# Designing a nanobody binder to the immunity protein 40 domain-containing protein of Bergeyella zoohelcum

Target, the immunity protein 40 domain-containing protein (possibly one domain of it): MKRIEQLKDIKSISLVNYGVNNIAFNIQDIKKVLNILKRLNIAVKGGDIWIMRNGELHLTYDNWFCDQLENEMYLMYVERSIEKTQTYIDNYPLDDHAYVEIVI

Starting binder, a nanobody, with residues numbered sequentially along the chain: QVQLVESGGGLVQPGGSLRLSCVASGFTFSSSAANWFRQAPGKEREFVAGVRRPGTTLYYADSVKGRFTVSRDDAKNTVYLQMNSLKPEDTGVYYCKRYDEEVNRFLWGQGTQVTVSS

Co-folded model of the target and the binder:
Amino acid sequence: MKRIEQLKDIKSISLVNYGVNNIAFNIQDIKKVLNILKRLNIAVKGGDIWIMRNGELHLTYDNWFCDQLENEMYLMYVERSIEKTQTYIDNYPLDDHAYVEIVI
Amino acid sequence: QVQLVESGGGLVQPGGSLRLSCVASGFTFSSSAANWFRQAPGKEREFVAGVRRPGTTLYYADSVKGRFTVSRDDAKNTVYLQMNSLKPEDTGVYYCKRYDEEVNRFLWGQGTQVTVSS
Repeated sequence: MKRIEQLKDIKSISLVNYGVNNIAFNIQDIKKVLNILKRLNIAVKGGDIWIMRNGELHLTYDNWFCDQLENEMYLMYVERSIEKTQTYIDNYPLDDHAYVEIVI
Repeated sequence: QVQLVESGGGLVQPGGSLRLSCVASGFTFSSSAANWFRQAPGKEREFVAGVRRPGTTLYYADSVKGRFTVSRDDAKNTVYLQMNSLKPEDTGVYYCKRYDEEVNRFLWGQGTQVTVSS
């Protein structure tokens, strides 16, 4: 995730201090993140929701996944995976302390 | 009508076992986590155990690791929590949480009471 230059202007938190080689974005910024991933034709394999409490992130264990179907064209998979991700996040209970880890 | 219903709670002595079930009706679970939480009186709801995918990644809170086993049977729309070597600190109301992909919302069950006492 950090290697994607087009995401550099969206605030993120490194998960390395929590033993995860990835970054998380505030839930309010996910639409921007997904629009960039869609433009770059990058599918979302899944993700995890984290919650900020007292300056520390805690895993909520809320997650989703979207695997490519056996006969699915990659660009179709990109669109389906991003749509599934957006739907999951849109229906996540609102909490401005929630952070989203995306797995590509 | 979409529902999650927990069952299998009860009163048990320390060292005993219980098996909780969470049955879904009105939709099929296929591509999201199935999680168990618990809440003791006066405390925040806490994560206990979960399964990310059928037959794959399992998560356990440190306090229950080695004693509890989570599983899912997607054909029956059911998630199980096998609780062994129960301790008084395991007392609480146990809830299951799932995401309903057909109506796109999170569901909680009403909970089942587990009481571990002499």

Every structure and outcome here is computed, not measured, so experiments might show different binding effects.

1. The first design makes two swaps in the starting binder, S32→W in CDR1 and Y99→N in CDR3. S32 only grazes the target's N63 and F65, while Y99 packs against the target's Y88. What happens when the small residue becomes large and the aromatic one becomes small and polar?

Result: The modelled interaction gets much weaker, and the starting binder remains the running best. No reliable placement emerges for W32 or N99. Asparagine has no ring to lay against Y88, which may contribute, but the two swaps cannot be separated here.

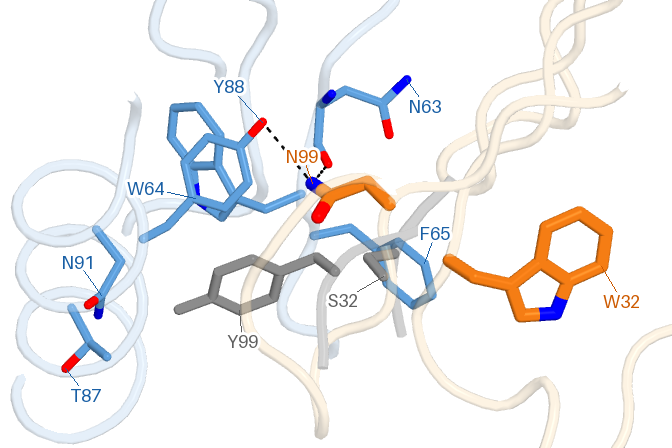
Close-up of S32→W and Y99→N, with the old side chains in gray, the new ones in orange and the target's residues, including N63, F65 and Y88, in blue. These views use one predicted model apiece and draw its polar contacts as dashes; a bond that most other predictions lack is treated as absent in the text.

2. Next, two CDR3 aromatics become aliphatic: Y99→L and F106→I. In the running best, Y99 packs on the target's Y88, and F106 packs on Y88, Y92 and P93. Can greasy but ringless side chains do the same work?

Result: This design is predicted to bind more weakly, so it is set aside. Neither new residue settles into a trustworthy position. The target's Y88 and Y92 are aromatic, and the loss of two matching rings is a plausible cause, shared between the swaps.

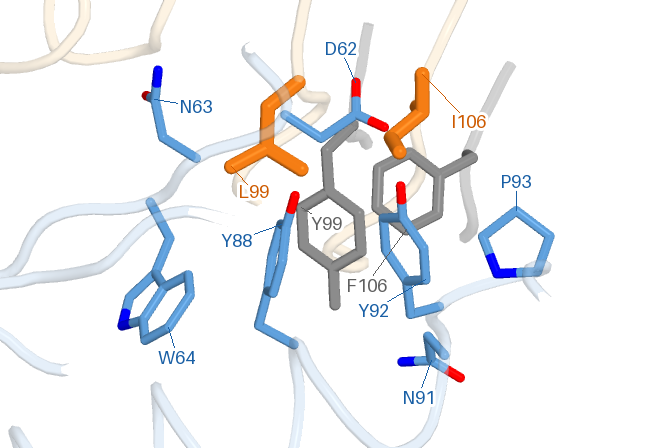
Close-up of Y99→L and F106→I beside the target's Y88, Y92 and P93.

3. This design changes CDR1 twice, A33→P and N35→H. A33 lightly touches the target's Y61 and N63. The side chain of N35 hydrogen-bonds to the backbone of Y61. Does the loop tolerate a proline and a bulkier ring at these places?

Result: Predicted affinity falls sharply, and the running best stands. The contacts of P33 and H35 cannot be read with confidence. Proline restricts the backbone and histidine is larger than asparagine; either could disturb CDR1, and this pair does not show which matters.

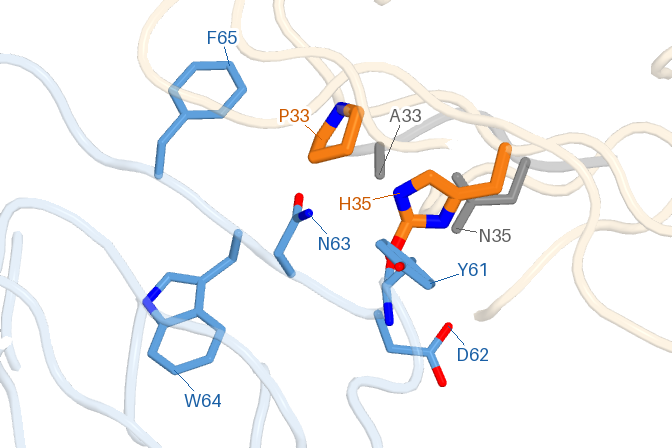
Close-up of A33→P and N35→H near the target's Y61 and N63.

4. Here Y99→L stands alone, with F106 left as it is. Y99 packs on the target's Y88. How much does this one CDR3 side chain matter?

Result: A great deal, by this prediction: the design is expected to bind far more weakly and is not kept. L99 has no dependable pose. Leucine is hydrophobic but not aromatic, so it probably makes a poorer partner for Y88. The contacts do not explain why the drop is larger than when F106→I came along too.

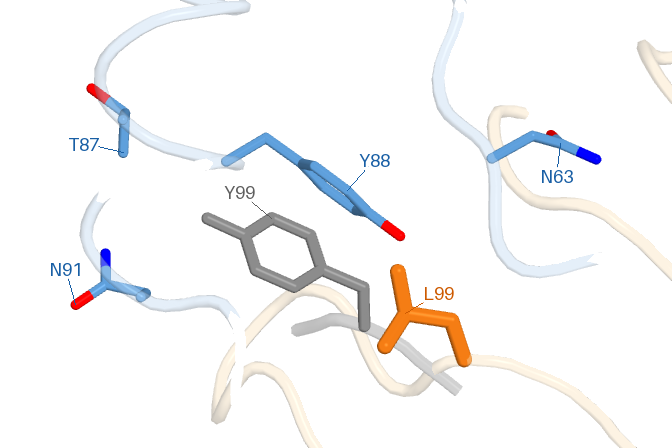
Close-up of Y99→L beside the target's Y88.

5. A single CDR1 swap follows, N35→S. The N35 side chain hydrogen-bonds to the backbone of the target's Y61. Serine is also polar, but shorter. Is that enough?

Result: The modelled interaction gets weaker, and N35 stays in the running best. Where S35 sits is uncertain. Its side chain can still form hydrogen bonds, but may be too short to replace the one to Y61.

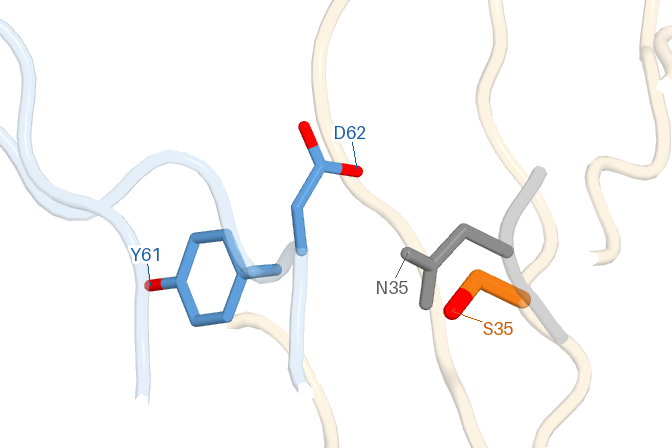
Close-up of N35→S near the target's Y61 and D62.

6. Now K97→V, in CDR3. K97 forms a salt bridge with the target's D62. What does an uncharged, branched side chain do in its place?

Result: The design is predicted to bind much more weakly, leaving the running best untouched. V97 gives no clear set of contacts. The likely reason is simple: valine has no positive charge to pair with the acid of D62.

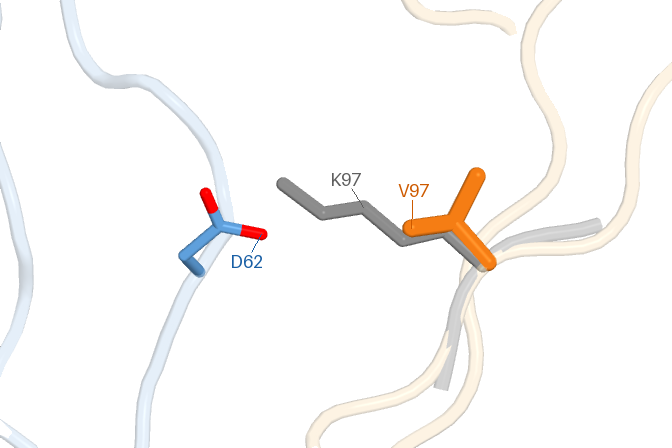
Close-up of K97→V near the target's D62, with the variant laid onto the earlier design's pose.

7. Two loops change together: R53→S in CDR2 and N104→T in CDR3. R53 packs on the target's F65 and forms a salt bridge with D67; N104 packs on T87. Can smaller or similar polar residues stand in?

Result: Predicted affinity falls by a large margin, and neither swap is carried forward. The model is unsure of both new side chains. Serine cannot supply the charge that faces D67, which may be part of the loss, but the share due to N104→T is unknown.

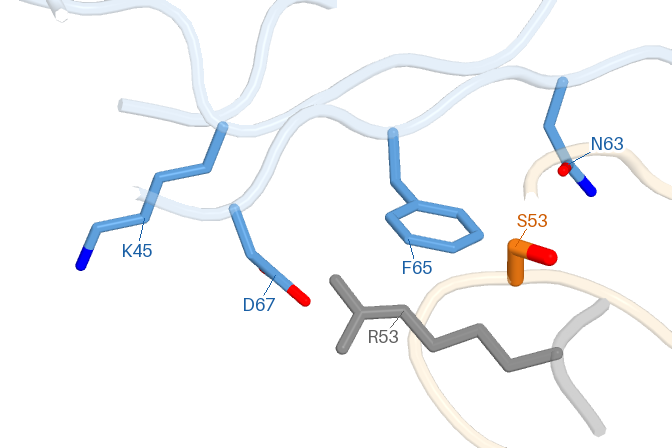
Close-up of R53→S near the target's F65 and D67.

8. Position 99 in CDR3 takes a charge in this design, Y99→K. The tyrosine packs on the target's Y88. Could a long, flexible, positively charged chain cover the same surface?

Result: The prediction says no, with a large loss of modelled binding; Y99 remains. K99 cannot be placed with confidence. Lysine lacks the flat ring that tyrosine offers Y88, which is the probable difficulty.

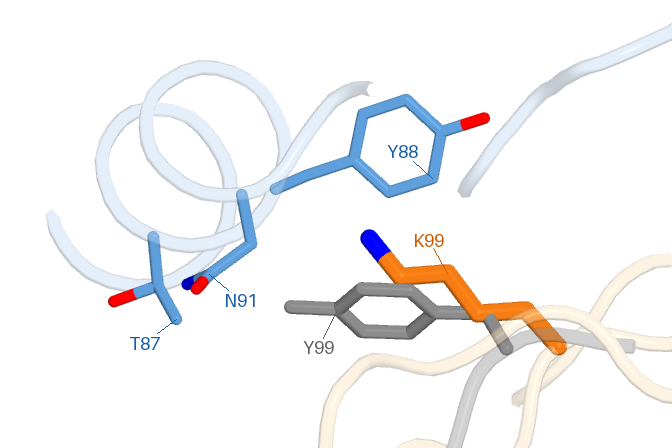
Close-up of Y99→K beside the target's Y88.

9. The same tyrosine, packed on the target's Y88, is now exchanged for another ring: Y99→H. Histidine is aromatic, but smaller and more polar. Is any ring good enough?

Result: The design is expected to bind more weakly, and the running best does not change. H99's contacts are not resolved. Its smaller ring probably covers less of Y88 than tyrosine does.

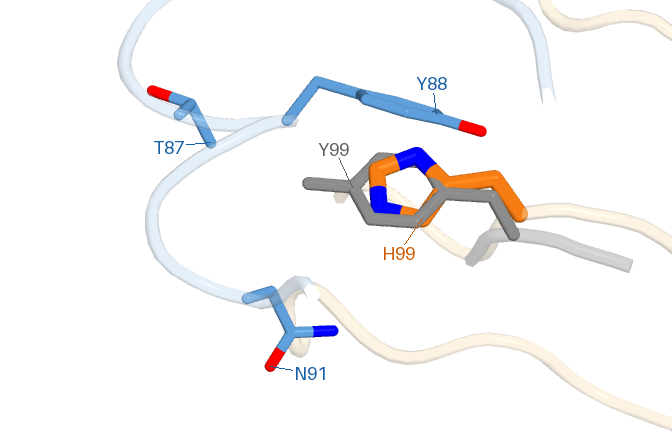
Close-up of Y99→H beside the target's Y88.

10. Back in CDR1, the swap is N35→E. N35 uses its side chain to hydrogen-bond to the backbone of the target's Y61. Glutamate is longer and negatively charged. Does the site accept it?

Result: The modelled interaction gets far weaker, so N35 is retained. No firm position is found for E35. The target's D62, next to Y61 in sequence, is also negative, and repulsion between the two acids is a possible cause.

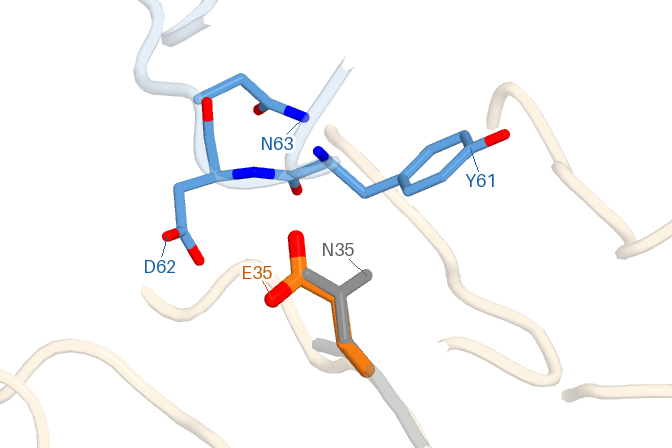
Close-up of N35→E near the target's Y61 and D62, with the variant laid onto the earlier design's pose.

11. This design pairs S31→Q in CDR1 with R53→L in CDR2. S31 packs on the target's F65, shares a backbone-to-backbone hydrogen bond with it, and hydrogen-bonds to K84. R53 also packs on F65 and forms a salt bridge with D67. What follows when both change?

Result: Predicted affinity falls, and both original residues stay. The poses of Q31 and L53 are too uncertain to interpret. Leucine can offer F65 a greasy surface but offers D67 no charge, a likely cost, though S31→Q may also contribute.

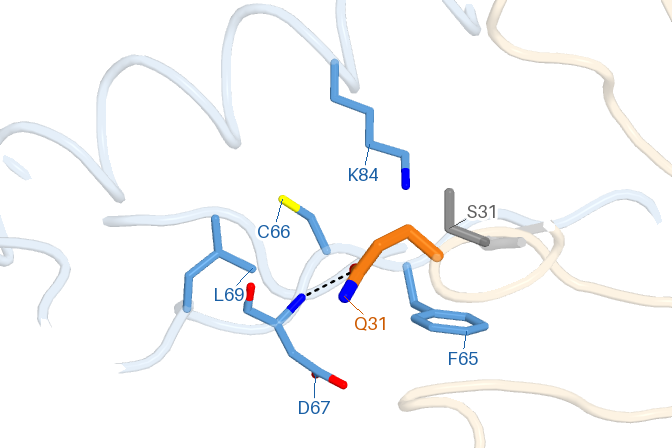
Close-up of S31→Q near the target's F65 and K84.

12. Two interface positions change at once, N35→S in CDR1 and Y99→V in CDR3. N35 hydrogen-bonds to the backbone of the target's Y61, and Y99 packs on Y88. How does the pair fare?

Result: The design is predicted to bind much more weakly and is dropped. Neither replacement is confidently positioned. N35→S is already predicted to weaken binding alone; valine, small and ringless, may add to the loss at Y88.

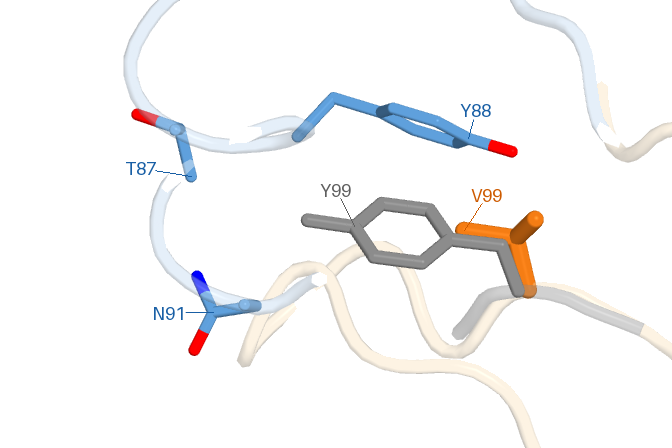
Close-up of Y99→V beside the target's Y88, with the variant laid onto the earlier design's pose.

13. A charge is reversed in CDR3: E101→R. E101 forms a salt bridge with the target's K84. What does a positive side chain do there?

Result: The modelled interaction gets weaker, and E101 stays. R101 has no well-defined contacts. Arginine and K84 are both positive, so attraction has probably given way to repulsion.

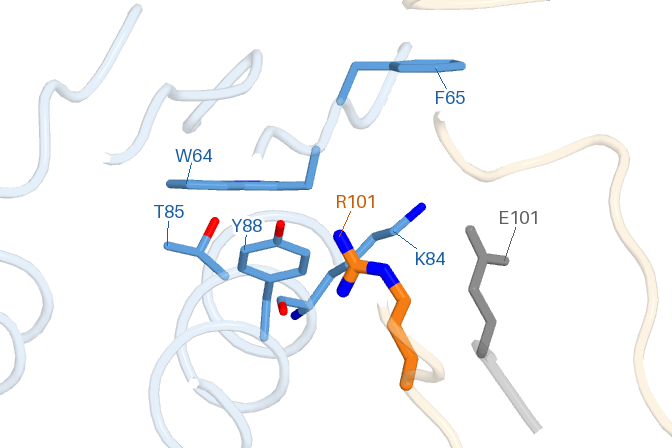
Close-up of E101→R near the target's K84, with the variant laid onto the earlier design's pose.

14. N35→T is the only swap in this CDR1 design. N35 hydrogen-bonds through its side chain to the backbone of the target's Y61. Threonine keeps a polar group and adds a methyl. Does it serve?

Result: The prediction is weaker binding, with the running best unchanged. T35 is not placed reliably. Its hydroxyl sits on a shorter side chain than asparagine's polar group, and may not recover the bond to Y61.

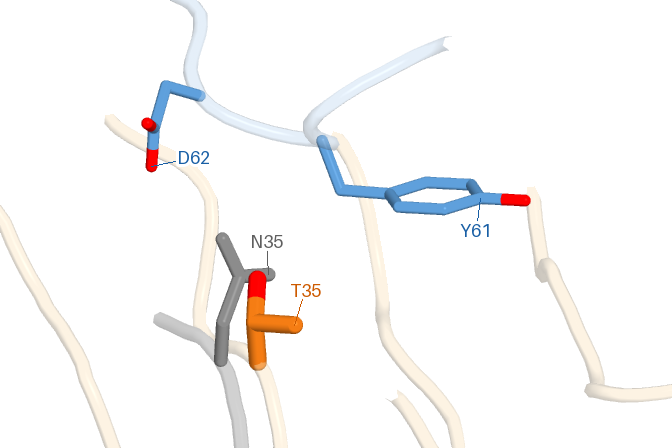
Close-up of N35→T near the target's Y61 and D62.

15. The next CDR1 swap is S31→F. S31 packs on the target's F65, shares a backbone-to-backbone hydrogen bond with it, and hydrogen-bonds to K84. Would a ring facing F65 be worth more?

Result: Not in this model: predicted affinity falls, and S31 is kept. F31 finds no dependable pose. Phenylalanine cannot make a side-chain hydrogen bond to K84, and its bulk may not fit where serine did.

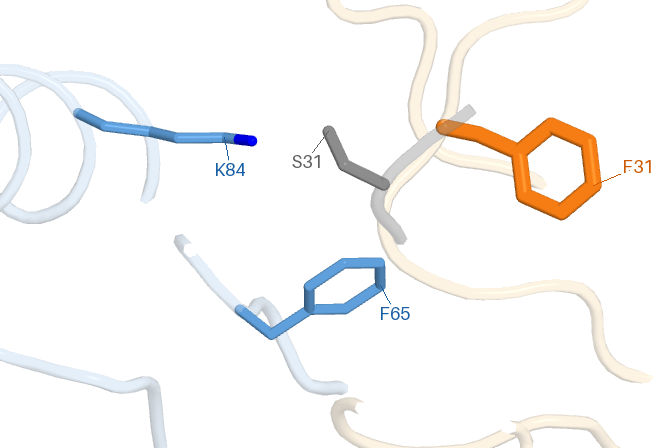
Close-up of S31→F near the target's F65 and K84.

16. Here S30→M in CDR1 joins F106→W in CDR3. S30 only brushes the target's F65, whereas F106 packs on Y88, Y92 and P93. Do two larger side chains gain surface?

Result: The design is expected to bind more weakly and is not adopted. The new contacts remain unclear at both positions. Tryptophan is aromatic but bulkier than phenylalanine, so crowding is possible; S30→M could equally be involved.

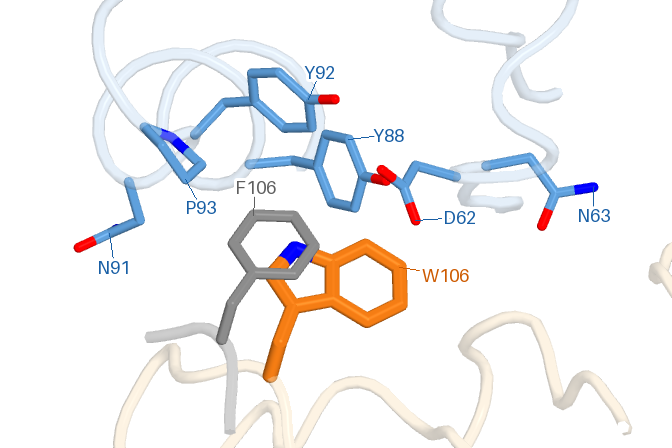
Close-up of F106→W near the target's Y88, Y92 and P93.

17. E102→S changes a CDR3 residue that has no steady contact with the target. Can a swap there matter to binding?

Result: Predicted affinity rises, and this design becomes the running best. S102 has no steady target contact either. Instead, S32 now packs on the target's W64, A33 gains a backbone-to-backbone hydrogen bond with N63, and R52 hydrogen-bonds to the backbone of G47. Any effect of losing the negative charge is therefore indirect, and the contacts do not show how it arises.

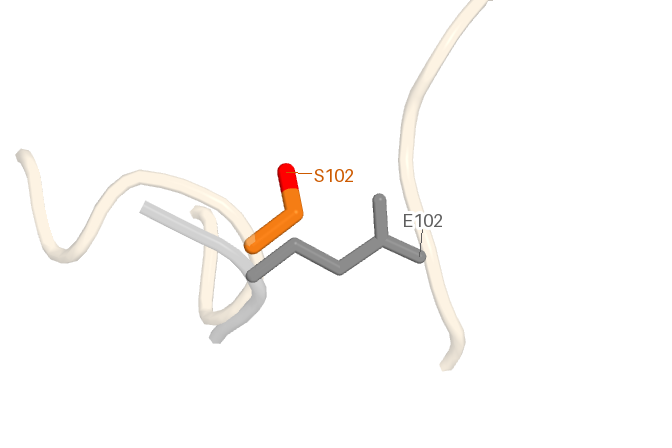
Close-up of E102→S, where no target residue is close enough to be drawn.

18. With S102 in place, this design adds P54→L in CDR2 and N104→G in CDR3. P54 has no steady target contact; N104 packs on the target's T87. What do the two swaps do together?

Result: The modelled interaction gets much weaker, and the running best remains the E102→S design. L54 and G104 both lack a trustworthy pose. Glycine has no side chain to pack on T87 and loosens the loop, one possible factor alongside the change at P54.

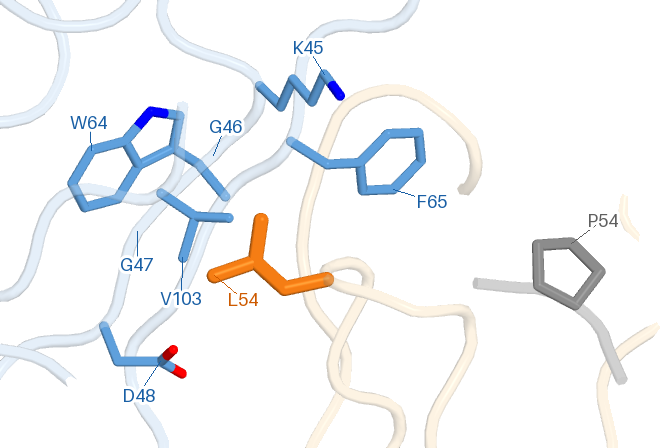
Close-up of P54→L near the target's G47, D48 and F65, with the variant laid onto the earlier design's pose.

19. Also built on the E102→S design, this one combines A33→S in CDR1 with F106→Y in CDR3. A33 shares a backbone-to-backbone hydrogen bond with the target's N63, and F106 packs on Y88, Y92 and P93. What do two added hydroxyls change?

Result: The design is predicted to bind more tightly and becomes the running best. Y106 packs on D62, Y88 and Y92, and its side chain hydrogen-bonds to Y88 and to the backbone of N63. S33 only grazes N63, and S32 no longer packs on W64. The new bonds of Y106 plausibly outweigh those losses, but the swaps were not tested apart.

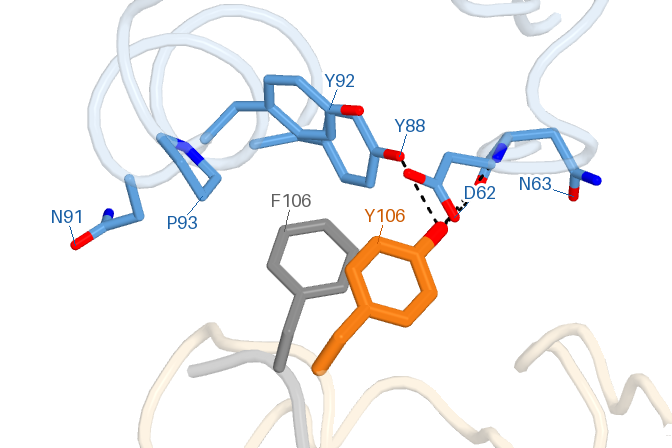
Close-up of F106→Y near the target's D62, N63, Y88 and Y92.

The overall best is this last design, which carries E102→S, A33→S and F106→Y. Its predicted affinity is far above the starting binder's, with moderate confidence in the modelled interface.

Final design: QVQLVESGGGLVQPGGSLRLSCVASGFTFSSSSANWFRQAPGKEREFVAGVRRPGTTLYYADSVKGRFTVSRDDAKNTVYLQMNSLKPEDTGVYYCKRYDESVNRYLWGQGTQVTVSS

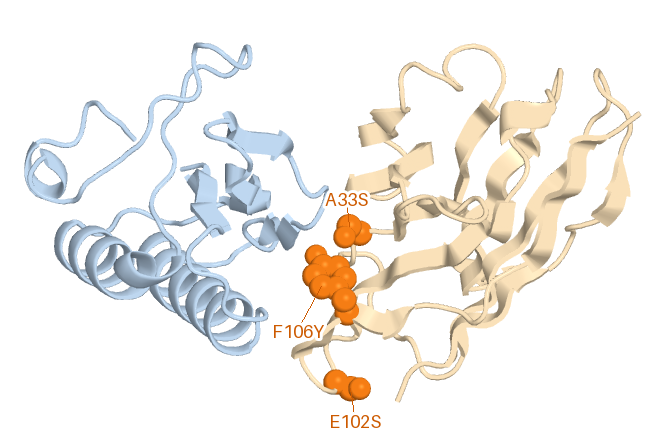
The whole final complex, with the target in pale blue, the binder in pale orange and the side chains that differ from the start as orange spheres.

What this target wants from a binder, as far as the predictions go, is aromatic packing framed by well-matched charges. At position 99 they favor tyrosine against the target's Y88: leucine, lysine and histidine each weaken the model alone, and asparagine and valine do so in pairs. At 106 they favor an aromatic that can also hydrogen-bond. Tyrosine appears in the best design, while isoleucine and tryptophan appear in weaker ones, though always beside another swap.

Charge should complement the target: positive at 97 for D62, negative at 101 for K84. Arginine at 53, facing D67 and F65, also looks worth keeping, although it was only changed in pairs. R52, bridging to D48, was never varied.

In CDR1, position 35 favors asparagine, whose side chain reaches the backbone of Y61; serine, threonine and glutamate all weaken the prediction, as does histidine paired with A33→P. Position 31 favors a small serine over phenylalanine. N104 is best left alone for now, since both designs that changed it lost heavily, each with a second swap.

The predictions advise against removing a charge that has a partner, or trading a fitted side chain for a merely similar one. They also suggest looking beyond direct contacts: E102→S helps without touching the target.